A lysine on a loop of the target, an SMI1/KNR4 family protein from Pseudomonas, sat between two acidic side chains of the starting antibody Fv. Both the structures and the outcomes described here were computed, and none was measured.

Target sequence: MQLPDAYVQMLNSADGFSLQNGVILYSSSELVERNKTLEVDKYASAYLAIGDDSGGRSIMLPLAGKGVYLVDQGSMDSDEFKRIGMSLTDWITDGCVI

Starting heavy and light variable domains: VH: EVQLQQSGPELVKPGASVKISCKTSGYTFTDYIMYWVKQSLGKSLEWIGGNDPETGATTYKQFFKGKATLTVDKSSSTAYMELRSLTSEDSAVYYCARPQFTPDETEVFWGQGTSVTVSS VL: DIVMTQSQKFMSTSVGDRVSVTCKSSQNVKKYLAWYQQKPGQSPKALIYSASKRFSGVPDHFTGSGSGTDFTLTISNVQSADLAEYFCQQYSSLPLTFGGGTKLEIK

Computed backbone of the complex, before any changes:
Amino acid sequence: MQLPDAYVQMLNSADGFSLQNGVILYSSSELVERNKTLEVDKYASAYLAIGDDSGGRSIMLPLAGKGVYLVDQGSMDSDEFKRIGMSLTDWITDGCVI
Amino acid sequence: EVQLQQSGPELVKPGASVKISCKTSGYTFTDYIMYWVKQSLGKSLEWIGGNDPETGATTYKQFFKGKATLTVDKSSSTAYMELRSLTSEDSAVYYCARPQFTPDETEVFWGQGTSVTVSS
Amino acid sequence: DIVMTQSQKFMSTSVGDRVSVTCKSSQNVKKYLAWYQQKPGQSPKALIYSASKRFSGVPDHFTGSGSGTDFTLTISNVQSADLAEYFCQQYSSLPLTFGGGTKLEIK
Repeated sequence: MQLPDAYVQMLNSADGFSLQNGVILYSSSELVERNKTLEVDKYASAYLAIGDDSGGRSIMLPLAGKGVYLVDQGSMDSDEFKRIGMSLTDWITDGCVI
Repeated sequence: EVQLQQSGPELVKPGASVKISCKTSGYTFTDYIMYWVKQSLGKSLEWIGGNDPETGATTYKQFFKGKATLTVDKSSSTAYMELRSLTSEDSAVYYCARPQFTPDETEVFWGQGTSVTVSS
Repeated sequence: DIVMTQSQKFMSTSVGDRVSVTCKSSQNVKKYLAWYQQKPGQSPKALIYSASKRFSGVPDHFTGSGSGTDFTLTISNVQSADLAEYFCQQYSSLPLTFGGGTKLEIK
């Protein structure tokens, strides 16, 4: 699995973390299991789940392009993704606002 | 209006290097990944890799690792691709492109292409 | 790497006809497929994304269909301006890969 470059840079700086607003960004050790459990390659293969909001929604990155997206884990349909950040770097710098 | 303006044609000898520029305008350079594509005469398009101008990070198709080097200059909103150790197989038209395939934004822009001819 | 195959390298048609360009992927790419048009001497132009959705400004006579491994670009009421080569491209996984192209000639 080839990962988005911004995410790889984040993992090298901080390998997973959580925030007070409930956002969890997965560590490199969790990433494969979480994407497998959510069946991302089955439902939204052009994206990677990099975290969740601790409330049943996944935080997604596109493999081809930029942006940070939020989706209900029950649907996992890329047509229903809501953009919550312009880039991973901007979104993290802005405090991972959902 | 989005524009991707590439540097002019290159005629070079085997073993040389070239550096192709892709100057952008009409959008925020750091908001999108710049992709590079090779098109040899009579052949399909071949993705070389991508460069994120925000972070400087690059992704390469395996075949092009060691052949191509992707860089950016944020201050001039310009992306670059350097091709090294050129052979006749590197003769092609090279494109920069800015695709975005997401539900909220669906646009693809291409540069006009830069012809590289490697001849002895 | 996902191999994209366009079995027809050349197609010949007449103005007003309906033509279908096919594309097959070596793996399931779901709906993550784009179509490009490249006219002689020009850079590619994006037509279709998500297998069936037109990019802004693309005429209605271009229609994309299919999912999974089998995809079709249909050009209805072919016009002389549709003389071009057409490529499919998957974006389900990296590396991004293109089909071999189909050149549409107009009699």

Numbering runs sequentially along each chain. Antibody residues are marked heavy or light, and all others belong to the target. The lysine, Lys66, formed salt bridges with heavy Asp52 and Glu54. Heavy CDR3 lay against target Tyr69 and Arg83, heavy CDR2 reached Asp5, and the light chain covered the stretch from Asp41 to Ala46 along with Asp77 to Asp79. Each variant was built on the template, meaning the best design so far, and compared with it.

The first variant combined heavy Tyr32Gln with light Tyr32Glu, Tyr91Lys and Ser93Tyr. Light Tyr32 had rested on target Ala44, Ser45 and Ala46 and hydrogen-bonded to Ser78, while the other three only grazed the target. These edits yielded a far looser predicted binder. No reliable pose emerged, so new contacts could not be read. Trading an aromatic ring for a carboxylate near an acidic surface was a plausible cause, though any of the edits could have contributed.

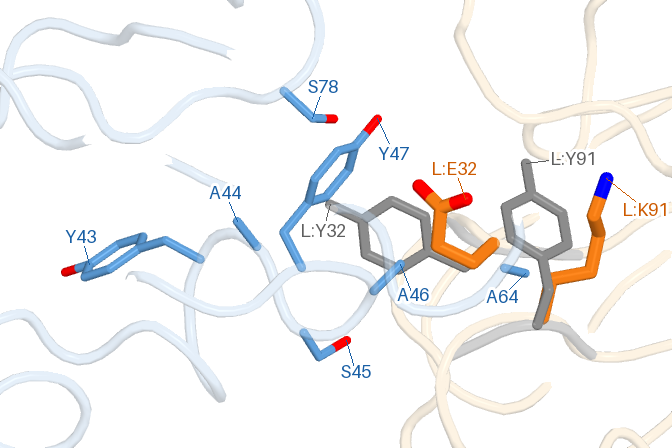
Light Tyr32Glu and Tyr91Lys, laid onto the template's pose near target Ala44 to Ala46 and Ser78, with old side chains gray, new ones orange and target residues blue. Dashes in these pictures mark polar contacts in a single prediction; the discussion ignores those that don't recur across predictions.

Heavy Tyr35Asn came with light Lys30Gly. The tyrosine had hydrogen-bonded to the backbone of target Gly65, and the lysine had bonded to the backbone of Asp41 while lying against Lys42. Predicted affinity improved greatly, and this variant became the template. Neither new residue kept a steady contact, although heavy Pro103 gained packing on target Ser78. The contacts did not explain so large a gain; removing a positive charge beside Lys42, or letting the loops settle differently, may have helped.

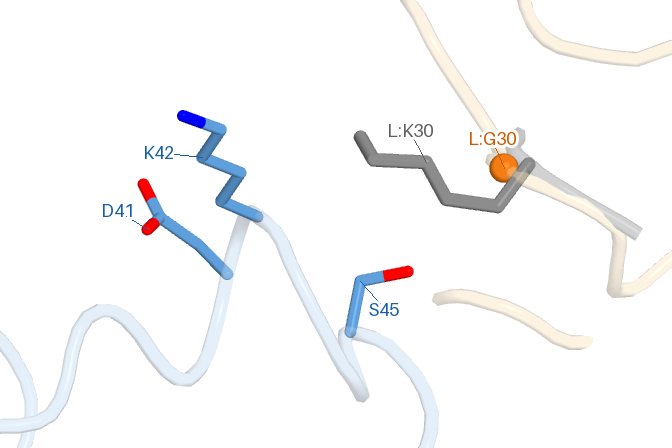
Light Lys30Gly beside target Asp41, Lys42 and Ser45.

Heavy Asp104Asn and light Tyr32Phe were both conservative edits. The aspartate had formed a salt bridge with target Arg83 and a hydrogen bond with Tyr69, and the tyrosine's hydroxyl had bonded to Ser78. Here, modelled binding got much worse, and the complex could not be placed with confidence. Both edits roughly preserved shape while removing a charge or a hydroxyl, suggesting that at least one of those polar features mattered.

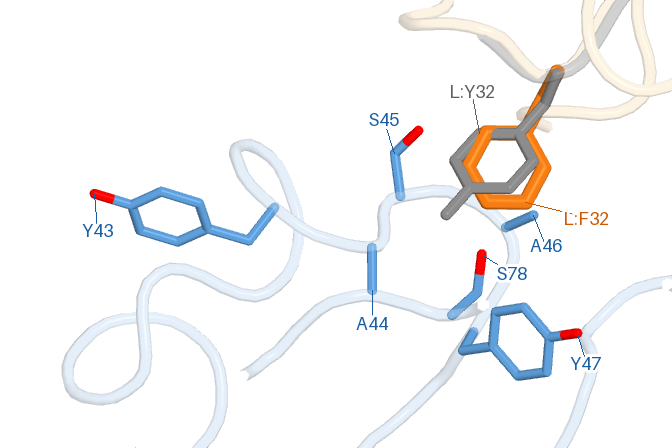
Light Tyr32Phe, laid onto the template's pose near target Ala44 to Ala46 and Ser78.

The next variant carried heavy Thr59Asp and Phe101Leu with light Leu94Thr and Leu96Thr. Heavy Thr59 had hydrogen-bonded to target Asp5 and touched Gln2, and heavy Phe101 had brushed Tyr47. Light Leu94 and Leu96 had packed against Gln2 and Ala64, respectively. The predicted change in binding was a decrease. Heavy Asp59 bonded to Gln2 instead of Asp5, and the threonines gave up the leucines' packing. Repulsion from Asp5 and the loss of nonpolar surface were both likely costs.

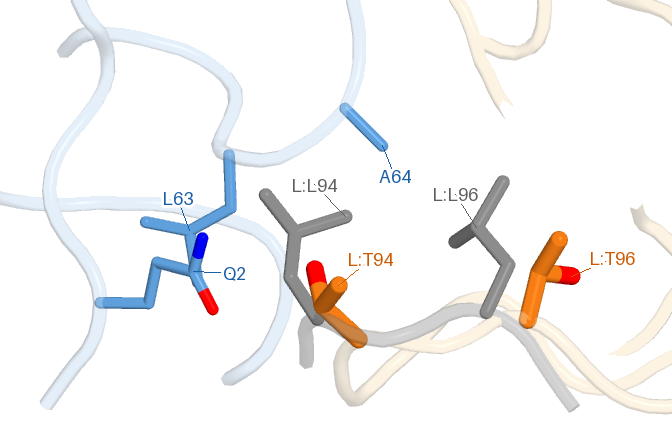
Light Leu94Thr and Leu96Thr near target Gln2, Leu63 and Ala64.

Heavy Thr58Ile was paired with heavy Asp104Tyr. The threonine's backbone had bonded to target Asp5, and the aspartate had engaged Tyr69 and Arg83. The pair yielded a looser binder in the model. Heavy Ile58 made no lasting contact. Heavy Tyr104 still lay on Tyr69 and Arg83 and bonded to the arginine's backbone, but the salt bridge was gone, as was the hydrogen bond from heavy Thr102 to Tyr69. A ring apparently could not stand in for the charge, though the other edit shared the suspicion.

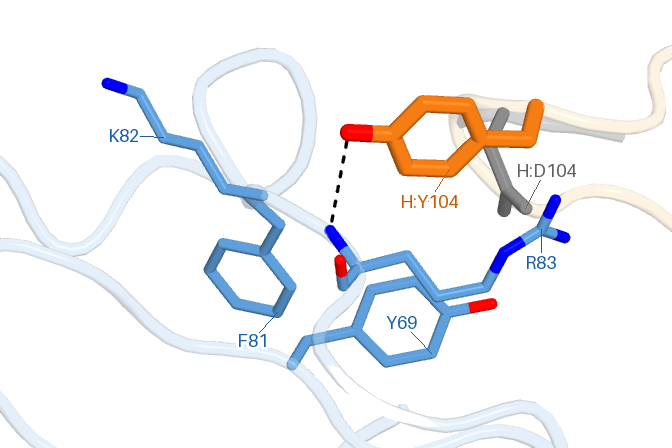
Heavy Asp104Tyr beside target Tyr69, Phe81 and Arg83.

Heavy Tyr32Trp and Ala57Tyr enlarged two side chains. The original tyrosine had only skimmed target Lys66, and the alanine had sat against Asp5. Computed affinity diminished relative to the template. Heavy Trp32 reached target Arg83 and Met86, and heavy Tyr57 bonded to Gln9. However, heavy Gln100 lost its bond to the Lys66 backbone and heavy Glu105 its salt bridge with Arg83. The added bulk may have bought peripheral contacts by displacing central ones.

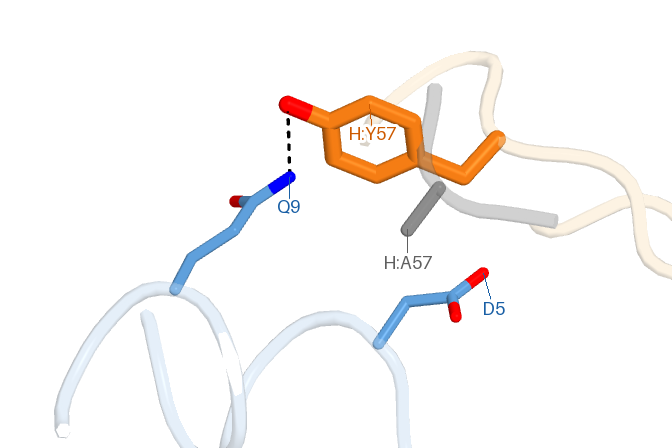
Heavy Ala57Tyr near target Asp5 and Gln9.

Heavy Pro99Met and light Val29Arg replaced a proline with no steady contact and a valine that just reached target Ser45. Predicted binding got better, and this variant became the template. Light Arg29 formed a salt bridge with target Asp41 and hydrogen bonds with Ser45, as suits a long cationic side chain beside an acidic residue. Heavy Met99 made only glancing contact, but nearby heavy Phe101 gained a backbone hydrogen bond with target Ala64. Either edit could have helped.

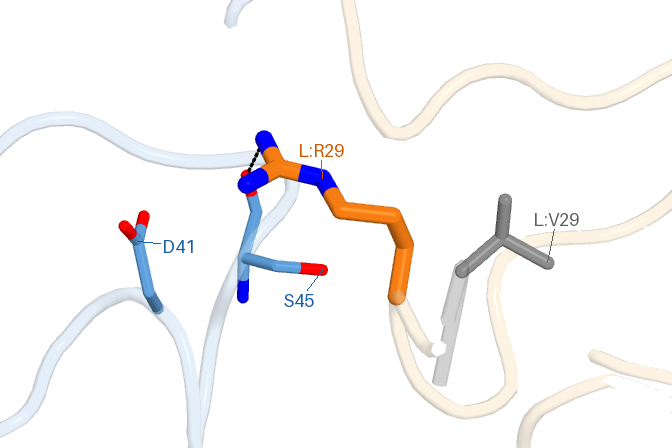
Light Val29Arg beside target Asp41 and Ser45.

Heavy Tyr32Asn accompanied heavy Pro103Tyr. The tyrosine had lain at the fringe of target Lys66, whereas the proline had nestled among Tyr47, Tyr69, Ser78 and Phe81. The model returned a large decrease in binding. Heavy Asn32 remained marginal, and heavy Tyr103 engaged only Phe81, through packing and a bond to its backbone. Heavy Asp104 also stopped packing on Arg83. The compact, rigid proline probably fitted this aromatic patch and shaped the loop in a way tyrosine could not.

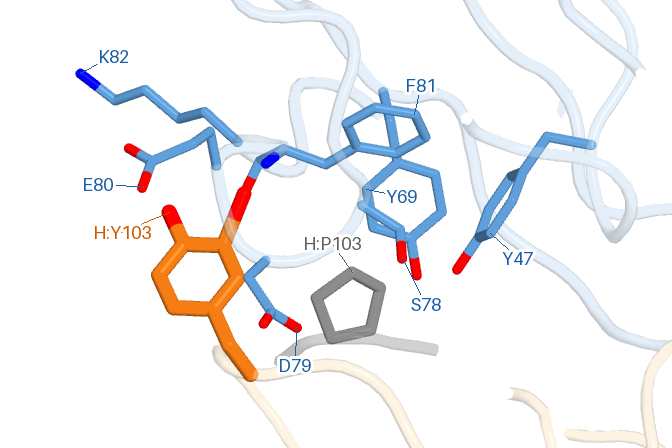
Heavy Pro103Tyr among target Tyr47, Tyr69, Ser78 and Phe81.

Heavy Ala57His and Phe101Gln changed the alanine resting on target Asp5 and the phenylalanine that packed on Ala64 and bonded to it through the backbone. Together they gave a much looser predicted binder. Heavy His57 added a hydrogen bond to target Gln9, and heavy Gln101 bonded to the Ala64 backbone, but heavy Thr58 and Thr59 both lost their bonds to Asp5. Again a larger residue at heavy 57 had reached Gln9 without an overall benefit. Crowding there, or loss of the phenylalanine ring, could have been responsible.

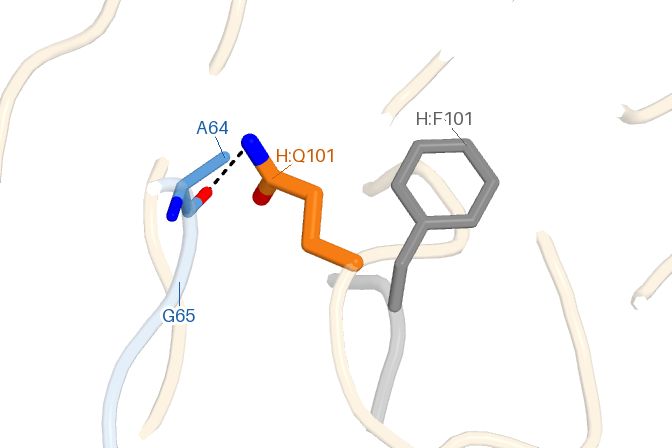
Heavy Phe101Gln beside target Ala64 and Gly65.

Light Arg29Asn and Tyr32Ala altered the arginine that held target Asp41 and Ser45 and the tyrosine that covered Ala44 to Tyr47 and bonded to Ser78. Modelled affinity fell below the template's. Light Asn29 kept only a backbone bond to Ser45, and light Ala32 scarcely reached the surface. Light Lys31 also lost its salt bridges with target Asp77 and Asp79, suggesting that the longer side chains had helped position the whole loop.

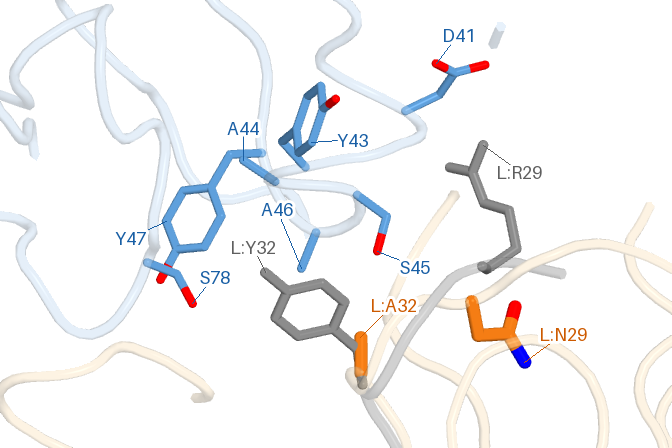
Light Arg29Asn and Tyr32Ala near target Asp41, Ser45, Ala46 and Ser78.

Light Lys53Gln removed a lysine that had formed a salt bridge with target Asp79, and light Leu96Met replaced a leucine now only brushing Ala64. With these edits, predicted binding got worse. Light Gln53 found no regular partner, light Met96 stayed peripheral, and light Arg29 lost its hydrogen bonds to Ser45. Losing a positive charge opposite Asp79 was the simplest explanation, though it was not tested alone.

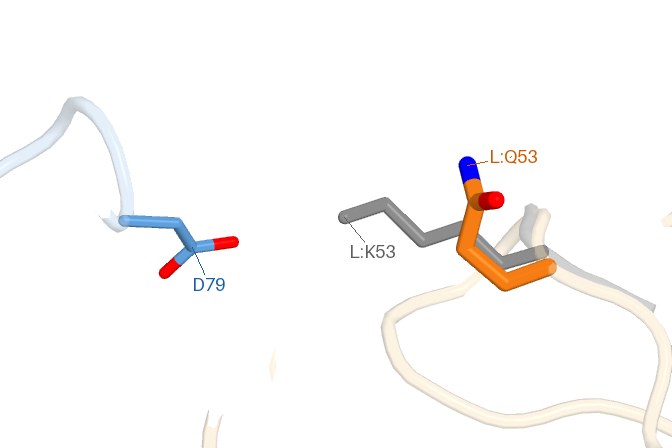
Light Lys53Gln beside target Asp79.

Heavy Asp31Phe, Ile33Thr, Thr59Arg and Val108Ile were made together. The aspartate had grazed target Lys66 and Met86, the isoleucine had packed on Lys66, the threonine had bonded to Asp5, and the valine had no stable contact. The computed change was an increase in binding, making this variant the template. Heavy Arg59 formed a salt bridge with Asp5 and bonded to the Leu3 backbone. Heavy Phe31 packed on target Met86 and Asp90, removing a negative charge that had sat near Asp90 in some earlier models. Heavy Thr33 lay against Gly65 and Lys66, while heavy Ile108 stayed clear of the target. Better charge matching probably contributed, but the credit could not be divided.

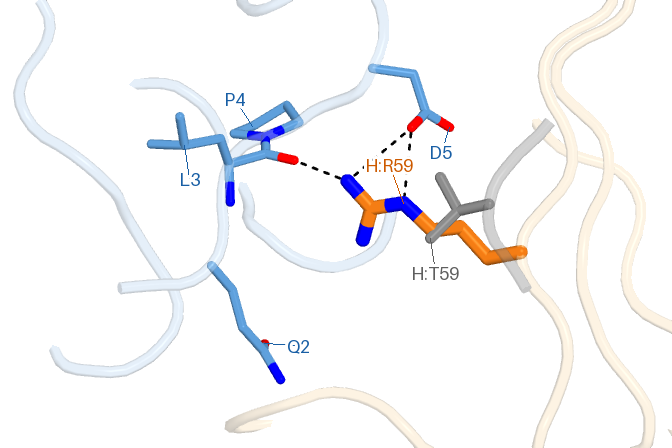
Heavy Thr59Arg near target Leu3 and Asp5.

Heavy Thr33Ile, Asn35Tyr and Arg59Thr, with light Arg29Val, restored four starting residues. Heavy Thr33 had touched target Gly65 and Lys66, heavy Asn35 had no steady partner, and the arginines had paired with Asp5 and Asp41. The reversions yielded a looser predicted binder. Heavy Ile33 packed much as the threonine had, and heavy Tyr35 regained its bond to Gly65. Heavy Thr59 turned to Gln2, light Val29 hardly touched Ser45, and both salt bridges vanished. This supported the value of the arginines without isolating either.

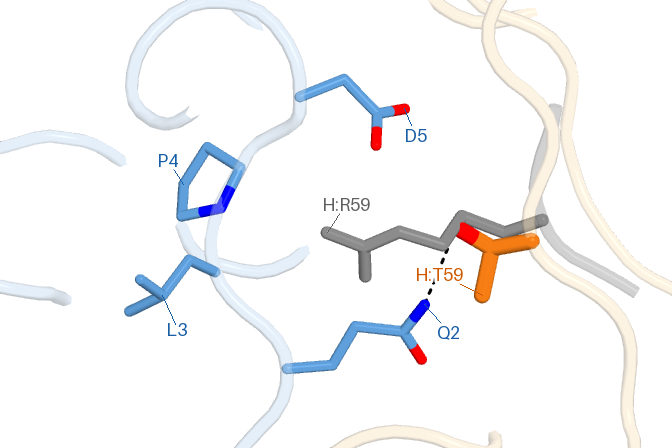
Heavy Arg59Thr near target Gln2, Leu3 and Asp5.

Heavy Glu54Asp came with heavy Gln100Glu. The glutamate had bridged to target Lys66 and bonded to Ser87, and the glutamine had bonded to Tyr69 and the Lys66 backbone. Predicted affinity dropped sharply. Heavy Asp54 lost both partners and sat near the like-charged target Asp90. Heavy Glu100 exchanged its hydrogen bonds for a salt bridge with Arg83, and heavy Thr33 came away from Gly65 and Lys66. Charge alone seemed insufficient here: aspartate is shorter than glutamate, and glutamate cannot donate a hydrogen bond as glutamine does.

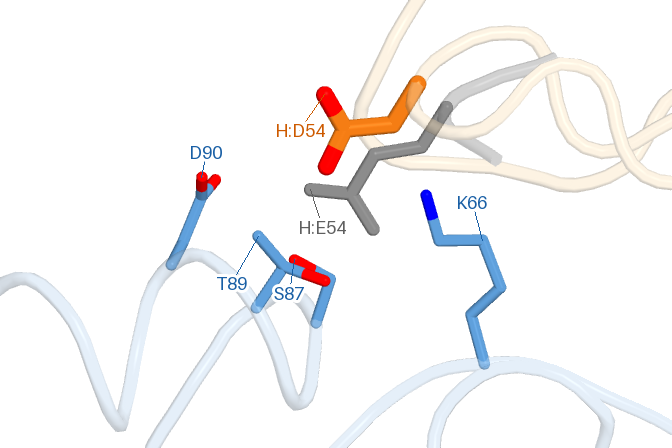
Heavy Glu54Asp near target Lys66, Ser87 and Asp90.

Heavy Thr102Ile and Pro103Asp changed adjacent residues of heavy CDR3. The threonine had packed on target Tyr47, Pro62 and Tyr69 and bonded to Tyr69, while the proline had rested on Asp79 and Phe81. Binding got far worse in the prediction. Heavy Ile102 kept the packing without the hydrogen bond, heavy Asp103 made no steady contact, and heavy Asp104 lost its hold on Tyr69 and its packing on Arg83. A carboxylate probably suited the surface near Asp79 and Phe81 poorly, and losing the proline may again have unsettled the loop.

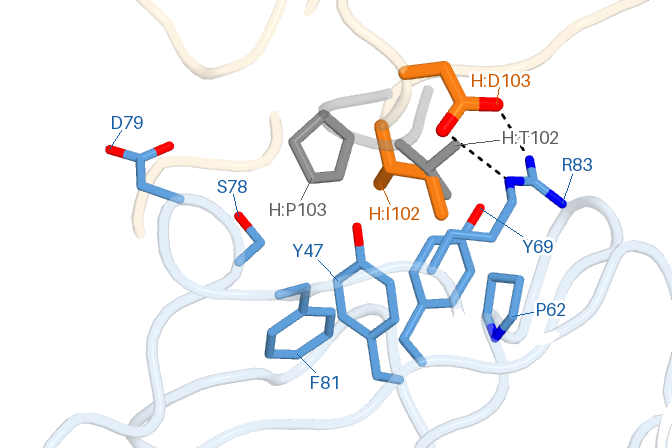
Heavy Thr102Ile and Pro103Asp near target Tyr47, Pro62, Tyr69, Asp79 and Phe81.

The best design overall carried heavy Asp31Phe, Ile33Thr, Tyr35Asn, Thr59Arg, Pro99Met and Val108Ile, with light Val29Arg and Lys30Gly. It was predicted to bind far better than the start, and its interface was modelled with confidence.

Final sequences: VH: EVQLQQSGPELVKPGASVKISCKTSGYTFTFYTMNWVKQSLGKSLEWIGGNDPETGATRYKQFFKGKATLTVDKSSSTAYMELRSLTSEDSAVYYCARMQFTPDETEIFWGQGTSVTVSS VL: DIVMTQSQKFMSTSVGDRVSVTCKSSQNRGKYLAWYQQKPGQSPKALIYSASKRFSGVPDHFTGSGSGTDFTLTISNVQSADLAEYFCQQYSSLPLTFGGGTKLEIK

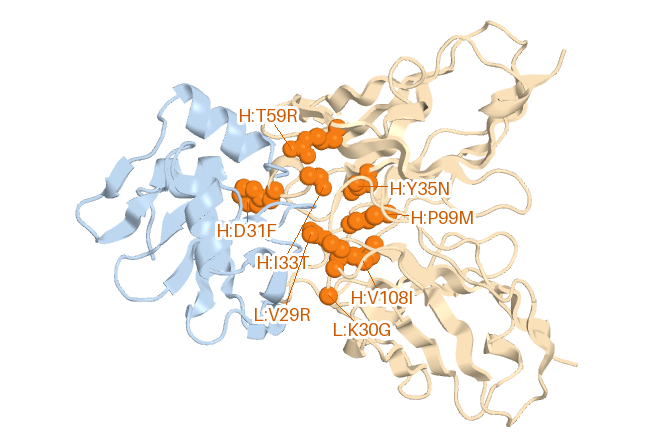
The whole final complex, with the target pale blue, the antibody pale orange and side chains that differ from the start as orange spheres.

Because edits always came in groups, the preferences at single positions remained inferences. The predictions favored acidic side chains facing the target's basic residues: heavy Asp52 and Glu54 at Lys66, and heavy Asp104 and Glu105 at Arg83. They favored basic side chains facing its acids: heavy Arg59 at Asp5, light Arg29 at Asp41, and light Lys31 and Lys53 around Asp77 and Asp79. The aromatic patch of target Tyr47, Tyr69 and Phe81 was best served by compact heavy Thr102 and Pro103, with heavy Gln100 bonding alongside. Light Tyr32 supplied a ring over target Ala44 to Ala46 and a hydroxyl for Ser78, and the best design placed heavy Phe31 on Met86.

The predictions argued against acids near target Asp5, Asp79 or Asp90 unless they could reach a basic partner, against bulk at heavy 57, and against replacing heavy Pro103, heavy Asp104 or light Tyr32. They favored keeping the contacts around Lys66, Tyr69 and Arg83 intact over adding new ones at the rim.